Researcher: The target is UPF0437 protein Ava_4254, from Cyanophyceae, with this sequence: MRSIMVQSAKTDSVNQQTIEGLKLQIKKLNSKAGQLKMDLHDLAEGLPIDYQNLTALAAETYEIYRHLDELKSQLKSLEKNHDMGY

The starting nanobody is: QVQLVESGGGLVQPGGSLRLSCAASGKNVRYLSHMDMAWFRQAPGQGLEAVATIDWLGGSTYYADSVKGRFTISRDNSKNTLYLQMNSLRAEDTAVYYCAAFFHYSPDQSYWGQGTLVTVSS

The two are predicted to dock like this:
């Protein structure tokens, strides 16, 4: 029950609509991805201590890089259209 | 192993204000910066209701319609603390208020406090 309630309370992703907005979001997420990667590295070095955290940190790390790929594709598309005068 | 402890609840008259705090601690508290945080409440005889949420970056907030304009959620990651400023309180706001933290991309993995009672009565 509480897990379902937590998912329903989660905020939606912010839509990226401008080249400047996407660049800023990518910069923020790259910084967070680096933090996640370092936390995952530290967890791995300490194994088997705290192995229960592996799935959560790996999932967060996977998803933030997947999100970055999406944003970079959107930015590339917007920059291509901008260069063509659309 | 993130422990969440709420404080600031109590008895208040209608129209009054309260500020709730939620302090996070424990060996996994370092992961709080990867988490969204929220306040939930449960009134007597009612189900659990999401009140307000603030994302891991601190920029995006959500409020239940019943509290919009009266409640403000905020967080201070340097202190590992979540806040709820409650203004213009009404009898309907009487509930146990719970703090929750959940990973931004994996919200099924969540931590909960034990709750703090807020009673609004004349």
């Amino acid at each position: 029950m509480r897990s379902i309630m937590v998912q329903s309370a989660k905020t939606d992703s912010v839509n990226q609509q401008t080249i400047e907005g996407l660049k800023l979001q990518i910069k923020k997420l790259n910084s967070k991805a680096g933090q996640l990667k370092m936390d995952l590295h530290d967890l791995a070095e300490g194994l088997p201590i705290d192995y229960q955290n592996l799935t959560a940190l790996a999932a967060e790390t996977y998803e933030i890089y997947r999100h970055l790929d999406e944003l970079k594709s959107q930015l590339k598309s917007l920059e291509k259209n901008h260069d063509m005068g659309y | 192993q993130v422990q969440l402890v709420e404080s600031g609840g109590g008895l208040v008259q209608p129209g009054g204000s309260l500020r709730l705090s939620c302090a996070a601690s424990g060996k996994n508290v370092r992961y709080l910066s990867h988490m969204d945080m929220a306040w939930f409440r449960q009134a007597p005889g009612q189900g659990l209701e999401a009140v307000a949420t603030i994302d891991w970056l601190g920029g995006s907030t959500y409020y239940a319609d019943s509290v919009k304009g009266r409640f403000t959620i905020s967080r201070d990651n340097s202190k590992n603390t979540l806040y709820l400023q409650m203004n213009s309180l009404r009898a309907e706001d009487t509930a146990v208020y719970y703090c929750a933290a959940f990973f931004h991309y994996s919200p099924d993995q969540s931590y909960w406090g034990q709750g703090t009672l807020v009673t609004v009565s004349s």

Modeller: All structures and binding outcomes here are computational estimates, and none has been measured.

Researcher: Numbering each chain sequentially, what does changing the binder's tryptophan 56 to glutamate do in CDR2?

Modeller: Predicted binding is reduced. Trp56 lies against the target's Leu29, Lys32 and Ile64, whereas the mutant cannot be placed reliably. A short, charged side chain probably cannot cover that largely nonpolar patch.

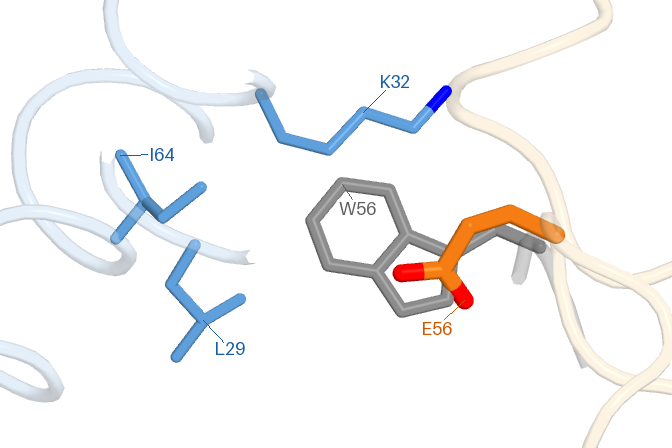
Tryptophan 56 to glutamate, laid onto the parent's pose, with the old side chain gray, the new one orange, and target Leu29, Lys32 and Ile64 blue. Throughout, dashed lines are the polar contacts of just the one model drawn; a bond that most other predictions lack is treated as absent in the text.

Researcher: What about phenylalanine 103 to tyrosine, in CDR3?

Modeller: This mutant is superior by the score and becomes the parent sequence. Both rings rest on the target's Ala56 and Glu60, so the contacts don't explain the gain. The hydroxyl may suit the polar surroundings of Glu60.

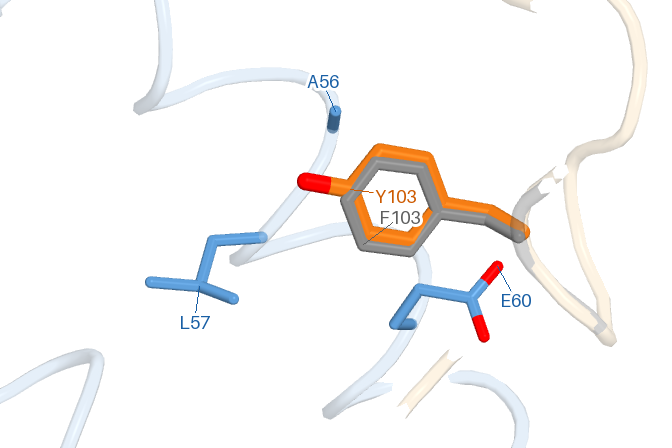
Phenylalanine 103 to tyrosine, beside target Ala56, Leu57 and Glu60.

Researcher: And tyrosine 31 to arginine in CDR1, with phenylalanine 102 to histidine in CDR3?

Modeller: The pair is predicted to destabilize the complex. Tyr31 meets the target's Asp39, Asn53 and Leu57, but arginine keeps only Leu57, and His102 gives up phenylalanine's contact with target Val6. The binder shifts: its framework loses packing against target Ala9, and its Gln1 replaces Asn28 in hydrogen bonding to target Asn53. Either substitution could be responsible.

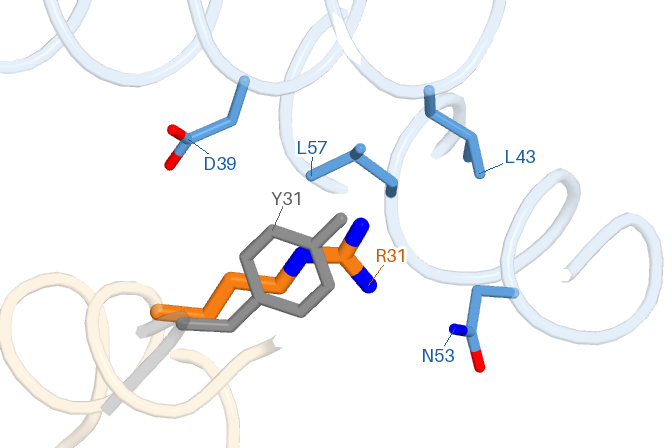
Tyrosine 31 to arginine, with target Asp39, Leu43, Asn53 and Leu57.

Researcher: How does glycine 58 to aspartate fare, in CDR2?

Modeller: It is far inferior by the score. Gly58 has no consistent target contact, yet the mutant has no dependable binding arrangement. Lost contacts cannot account for that; perhaps the loop needs glycine's small size or backbone freedom.

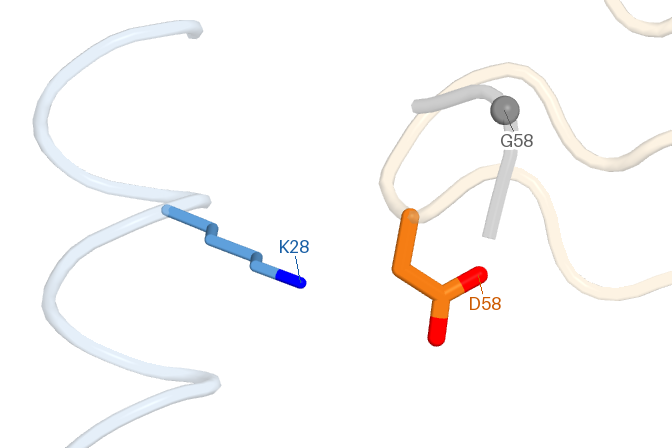
Glycine 58 to aspartate, laid onto the parent's pose, near target Lys28.

Researcher: What happens with asparagine 28 to glycine in CDR1, plus phenylalanine 102 to tryptophan?

Modeller: Predicted binding is greatly improved, and this becomes the parent sequence, retaining Tyr103. The contacts don't show why. Gly28 only grazes target Asn53, where asparagine makes a hydrogen bond, and Trp102 sits on target Val6 as phenylalanine does. The binder even loses Arg30's salt bridges to target Asp39 and Asp42, and His104's backbone hydrogen bond to target Lys10. A larger ring might fill space better, or glycine might relax CDR1, but their effects cannot be separated.

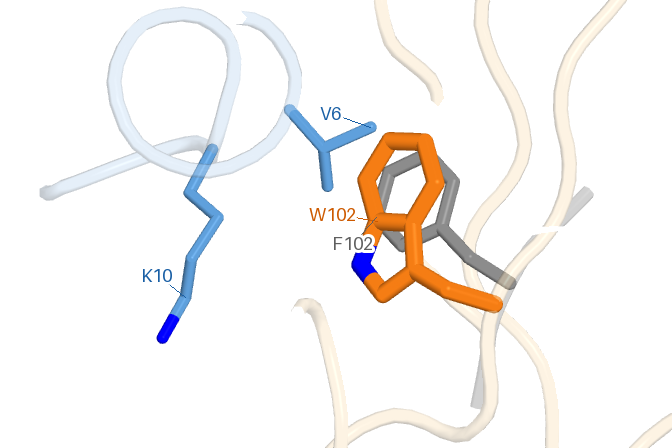
Phenylalanine 102 to tryptophan, beside target Val6 and Lys10.

Researcher: What about histidine 34 to phenylalanine in CDR1, with serine 110 to valine in CDR3?

Modeller: Predicted binding is sharply reduced. Phe34 keeps histidine's packing against target Gln35 and Leu36 and adds Lys32, but cannot hydrogen bond to Asp39. Val110 leans on target Arg2, whereas serine skims Ser3 and Val6. The binder's Phe40 and Pro107 also lose contact with target Val6 and Gln7, respectively. The missing hydrogen bond is a plausible cost, though valine may contribute.

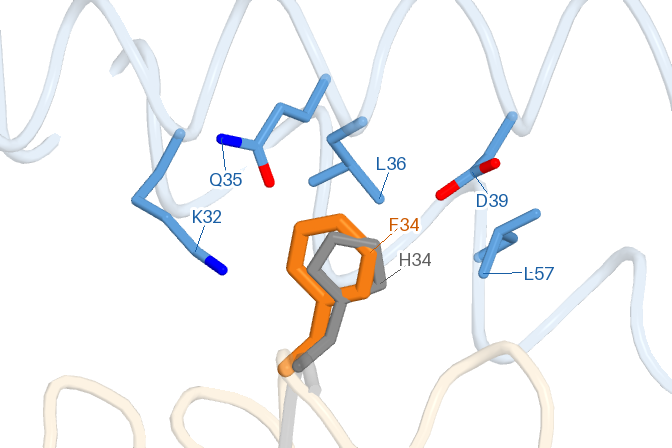
Histidine 34 to phenylalanine, with target Lys32, Gln35, Leu36 and Asp39.

Researcher: And lysine 27 to arginine in CDR1, alongside serine 106 to alanine in CDR3?

Modeller: Together they are predicted to destabilize the complex severely. Arg27 trades a backbone hydrogen bond to target Asn53 for a salt bridge with Asp50. Ser106 hydrogen bonds to target Glu60 through both backbone and side chain, while alanine hardly reaches it. Packing also falls away between binder Phe40 and target Val6, and binder Tyr105 and target His67. I suspect the lost serine hydroxyl, although the pair doesn't isolate it.

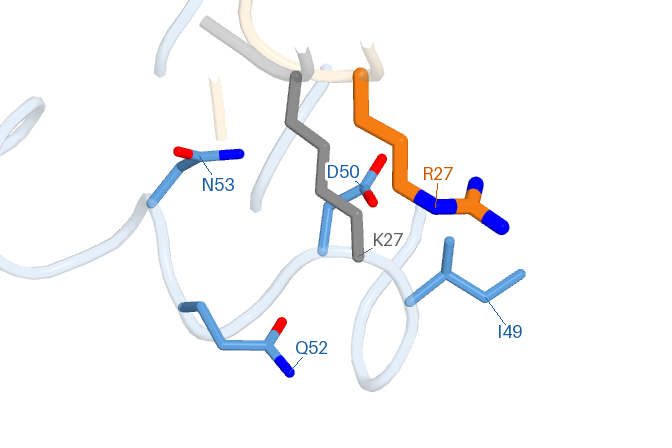
Lysine 27 to arginine, near target Asp50, Gln52 and Asn53.

Researcher: What does tyrosine 105 to phenylalanine do, in CDR3?

Modeller: The mutant is inferior by the score. It preserves the backbone hydrogen bond to target Glu60 and the packing along Glu60, Glu63, Ile64 and His67. What disappears is the hydrogen bond to His67, which suggests that the hydroxyl itself is useful.

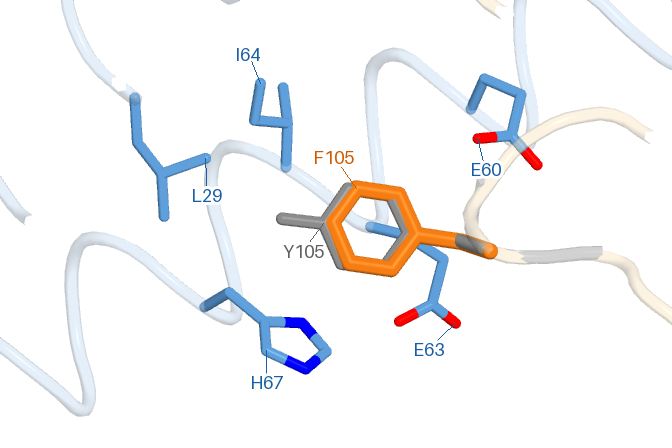
Tyrosine 105 to phenylalanine, with target Glu60, Glu63, Ile64 and His67.

Researcher: How about serine 33 to isoleucine, in CDR1?

Modeller: Predicted binding is essentially unchanged, and the parent sequence keeps serine. Either residue hydrogen bonds to target Lys32 through its backbone, which probably explains why the different side chain is tolerated.

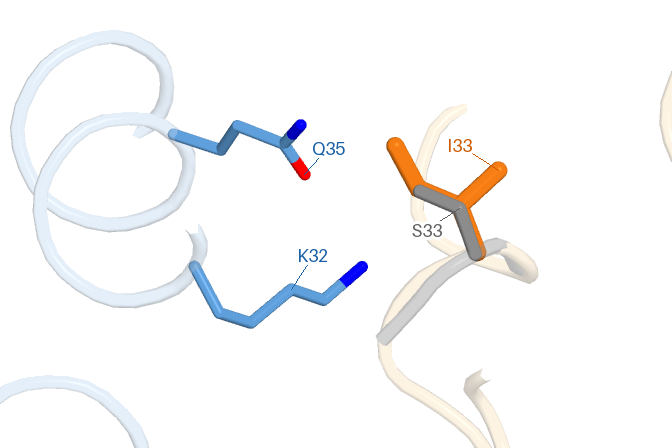
Serine 33 to isoleucine, beside target Lys32 and Gln35.

Researcher: What comes of tyrosine 103 to phenylalanine with proline 107 to alanine, both in CDR3?

Modeller: That combination reduces predicted binding. Phe103 still meets target Ala56 and Glu60, while Ala107 keeps proline's contact with target Lys10 but loses Gln7. New contacts don't compensate: binder Lys27 forms a salt bridge with target Asp50, and binder Trp102 and His104 engage target Lys10. Undoing the favorable Tyr103 substitution likely costs something, so proline's share is uncertain.

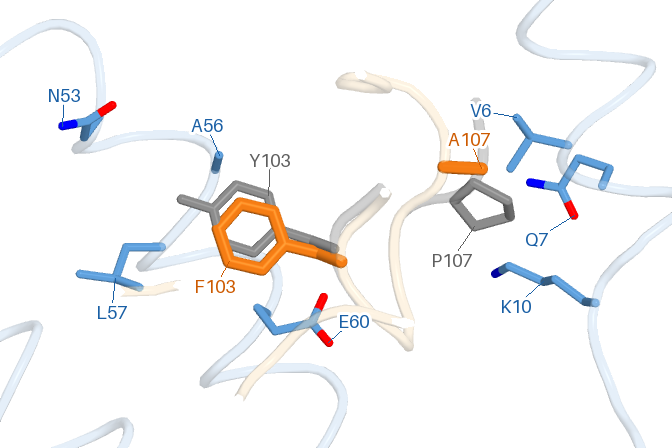
Tyrosine 103 to phenylalanine and proline 107 to alanine, with target Gln7, Lys10, Ala56 and Glu60.

Researcher: And tyrosine 31 to leucine?

Modeller: By the score, leucine is inferior. It touches the same target residues, Asp39, Asn53 and Leu57, so no lost partner explains the drop. A broad ring with a polar tip may fit this mixed surface better.

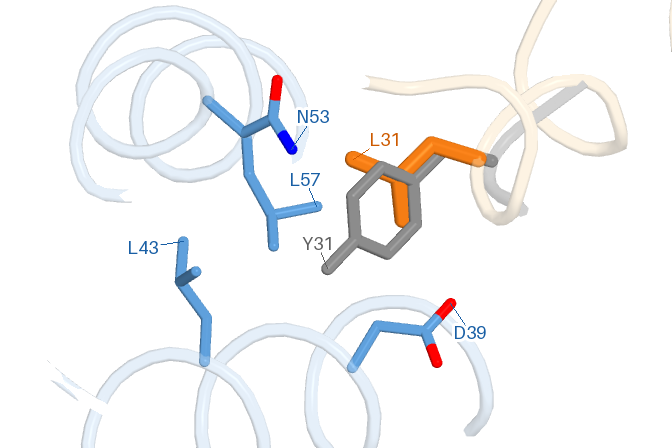
Tyrosine 31 to leucine, with target Asp39, Leu43, Asn53 and Leu57.

Researcher: What about serine 60 to phenylalanine in CDR2, combined with tyrosine 105 to arginine?

Modeller: Predicted binding is greatly reduced. In the parent sequence, Ser60 just brushes target Thr11, while Tyr105 lies along the target helix from Glu60 to His67. No convincing placement emerges for the mutant. Losing that ring is a likely cause, but added bulk at binder position 60 could also matter.

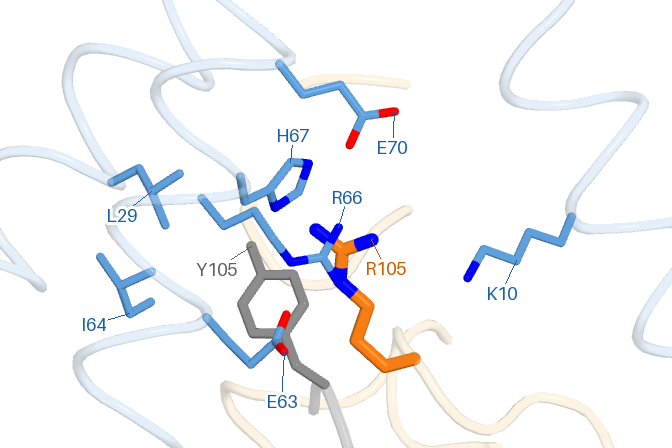
Tyrosine 105 to arginine, with target Glu63, Ile64 and His67.

Researcher: How does tryptophan 56 to lysine compare with the parent sequence?

Modeller: It is far inferior by the score. Tryptophan's packing against target Leu29, Lys32 and Ile64 gives way to an uncertain binding position. Since both glutamate and lysine fare poorly, the patch seems to need a large nonpolar surface more than either charge.

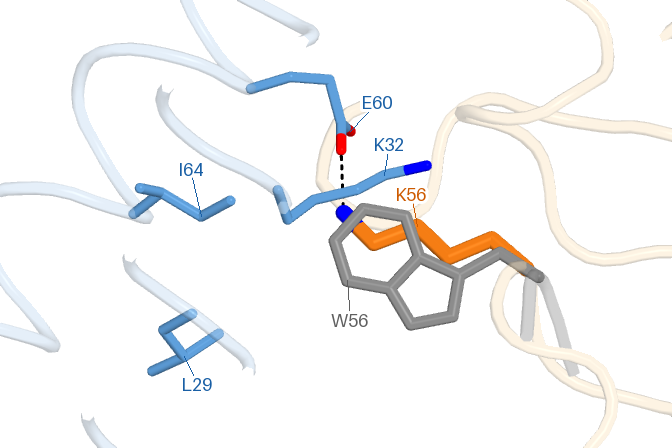
Tryptophan 56 to lysine, with target Leu29, Lys32, Glu60 and Ile64.

Researcher: And lysine 27 to leucine?

Modeller: The score is about level, so lysine stays. Leucine exchanges the backbone hydrogen bond to target Asn53 for packing against Asp50, while binder Tyr31 gains contact with target Leu43 and a hydrogen bond to Asp50. These changes may offset one another.

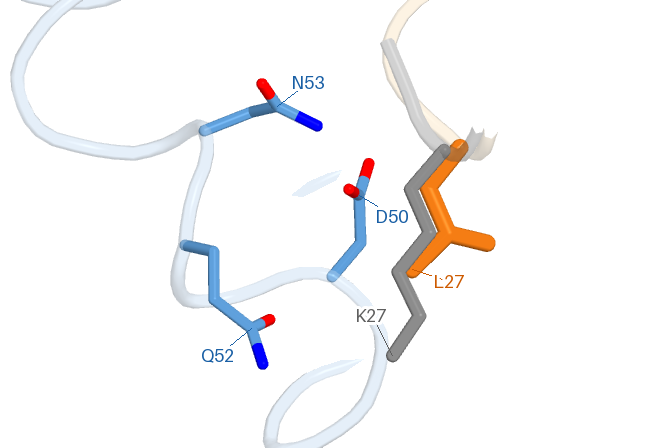
Lysine 27 to leucine, near target Asp50, Gln52 and Asn53.

Researcher: What do valine 29 to alanine and histidine 34 to tyrosine do together in CDR1?

Modeller: They leave predicted binding about the same, and neither is carried forward. Neither valine nor alanine engages the target consistently. Tyr34 lies against target Lys32, Gln35, Leu36 and Asp39, keeps the hydrogen bond to Asp39, and adds others to the backbone of Gln35 and Leu36. Binder Lys27 gains a salt bridge with target Asp50. The additions bring no net benefit, but the contrast with the Phe34 mutant suggests that Asp39 favors a hydrogen bond donor.

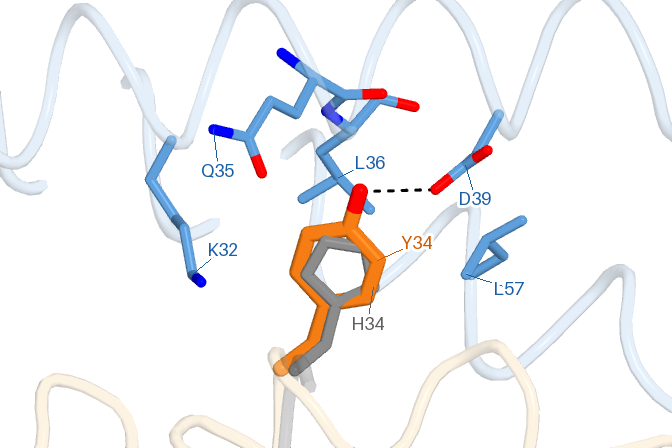
Histidine 34 to tyrosine, with target Lys32, Gln35, Leu36 and Asp39.

Researcher: What about leucine 57 to glutamine in CDR2, with tyrosine 105 to methionine?

Modeller: These are predicted to destabilize the complex markedly. The binder adopts a different pose, in which Gln57 lacks leucine's contact with target Lys32. Met105 leaves tyrosine's site around target Glu60 and His67 and merely skims Glu45. Either loss of packing could drive the rearrangement.

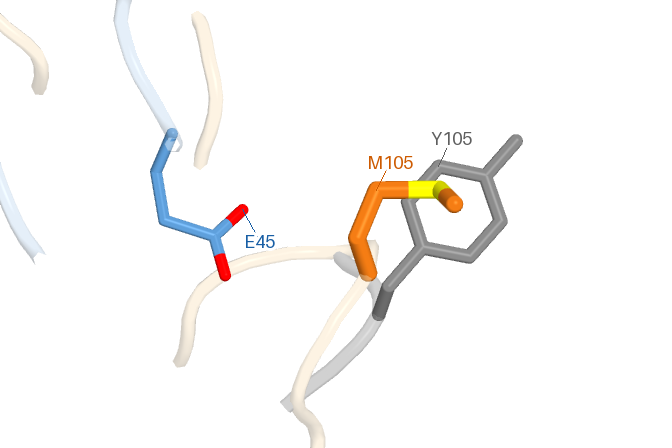
Tyrosine 105 to methionine, with the parent binder laid onto the mutant's pose, near target Glu45.

Researcher: And lysine 27 to glycine with tyrosine 105 to arginine?

Modeller: This mutant is much inferior by the score. It has no trustworthy pose, leaving no support for Lys27's former backbone bond to target Asn53 or Tyr105's helix contacts. Glycine may contribute, but every mutant lacking Tyr105 falls behind, and arginine seems a poor replacement despite the target's nearby glutamates.

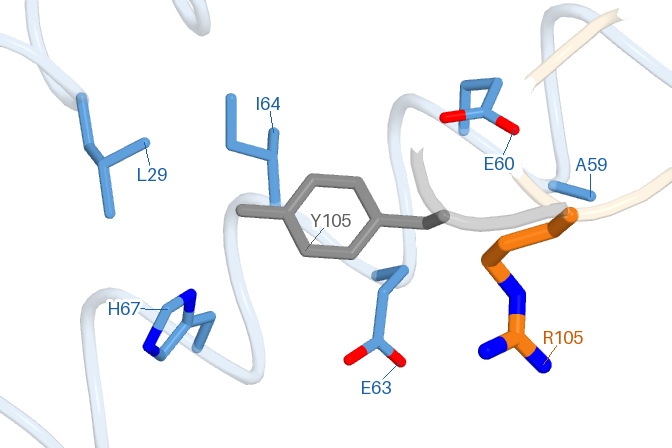
Tyrosine 105 to arginine, with target Glu60, Glu63, Ile64 and His67.

Researcher: Which design is best overall?

Modeller: The one combining phenylalanine 103 to tyrosine, asparagine 28 to glycine and phenylalanine 102 to tryptophan. It is far superior to the start by the score, with moderate confidence in its predicted interface. Its sequence is: QVQLVESGGGLVQPGGSLRLSCAASGKGVRYLSHMDMAWFRQAPGQGLEAVATIDWLGGSTYYADSVKGRFTISRDNSKNTLYLQMNSLRAEDTAVYYCAAWYHYSPDQSYWGQGTLVTVSS

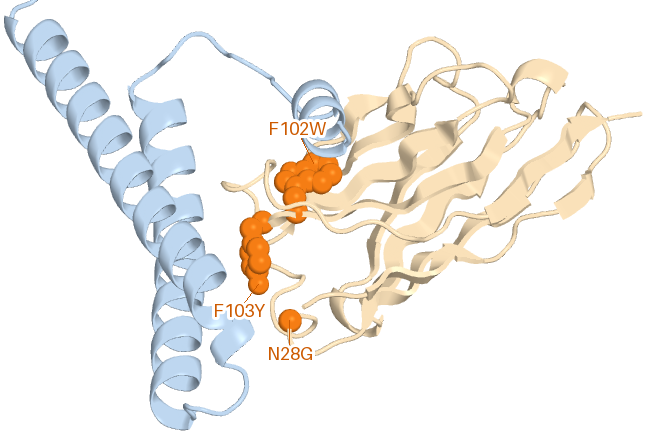
The whole final complex, with the target pale blue, the binder pale orange, and side chains that differ from the start as orange spheres.

Researcher: What does this target want from a binder?

Modeller: The predictions favor aromatic side chains against its helices, supported by specific hydrogen bonds. On the binder, that means Trp56 over target Leu29, Lys32 and Ile64, Tyr105 with its hydroxyl reaching target His67, and tyrosines at 31 and 103. Gly28 and Trp102 are favored as a pair. Less certainly, the predictions favor Ser106 facing target Glu60, and a donor such as histidine or tyrosine at 34 facing target Asp39. The binder's framework residues Phe40, Leu48, Ala50 and Trp112 cover the target's N-terminal helix, though no substitution tests them.

Binder positions 27 and 33 appear to tolerate some change. The predictions argue against charge at 56, aspartate in place of Gly58, and replacing Tyr31 or Tyr105.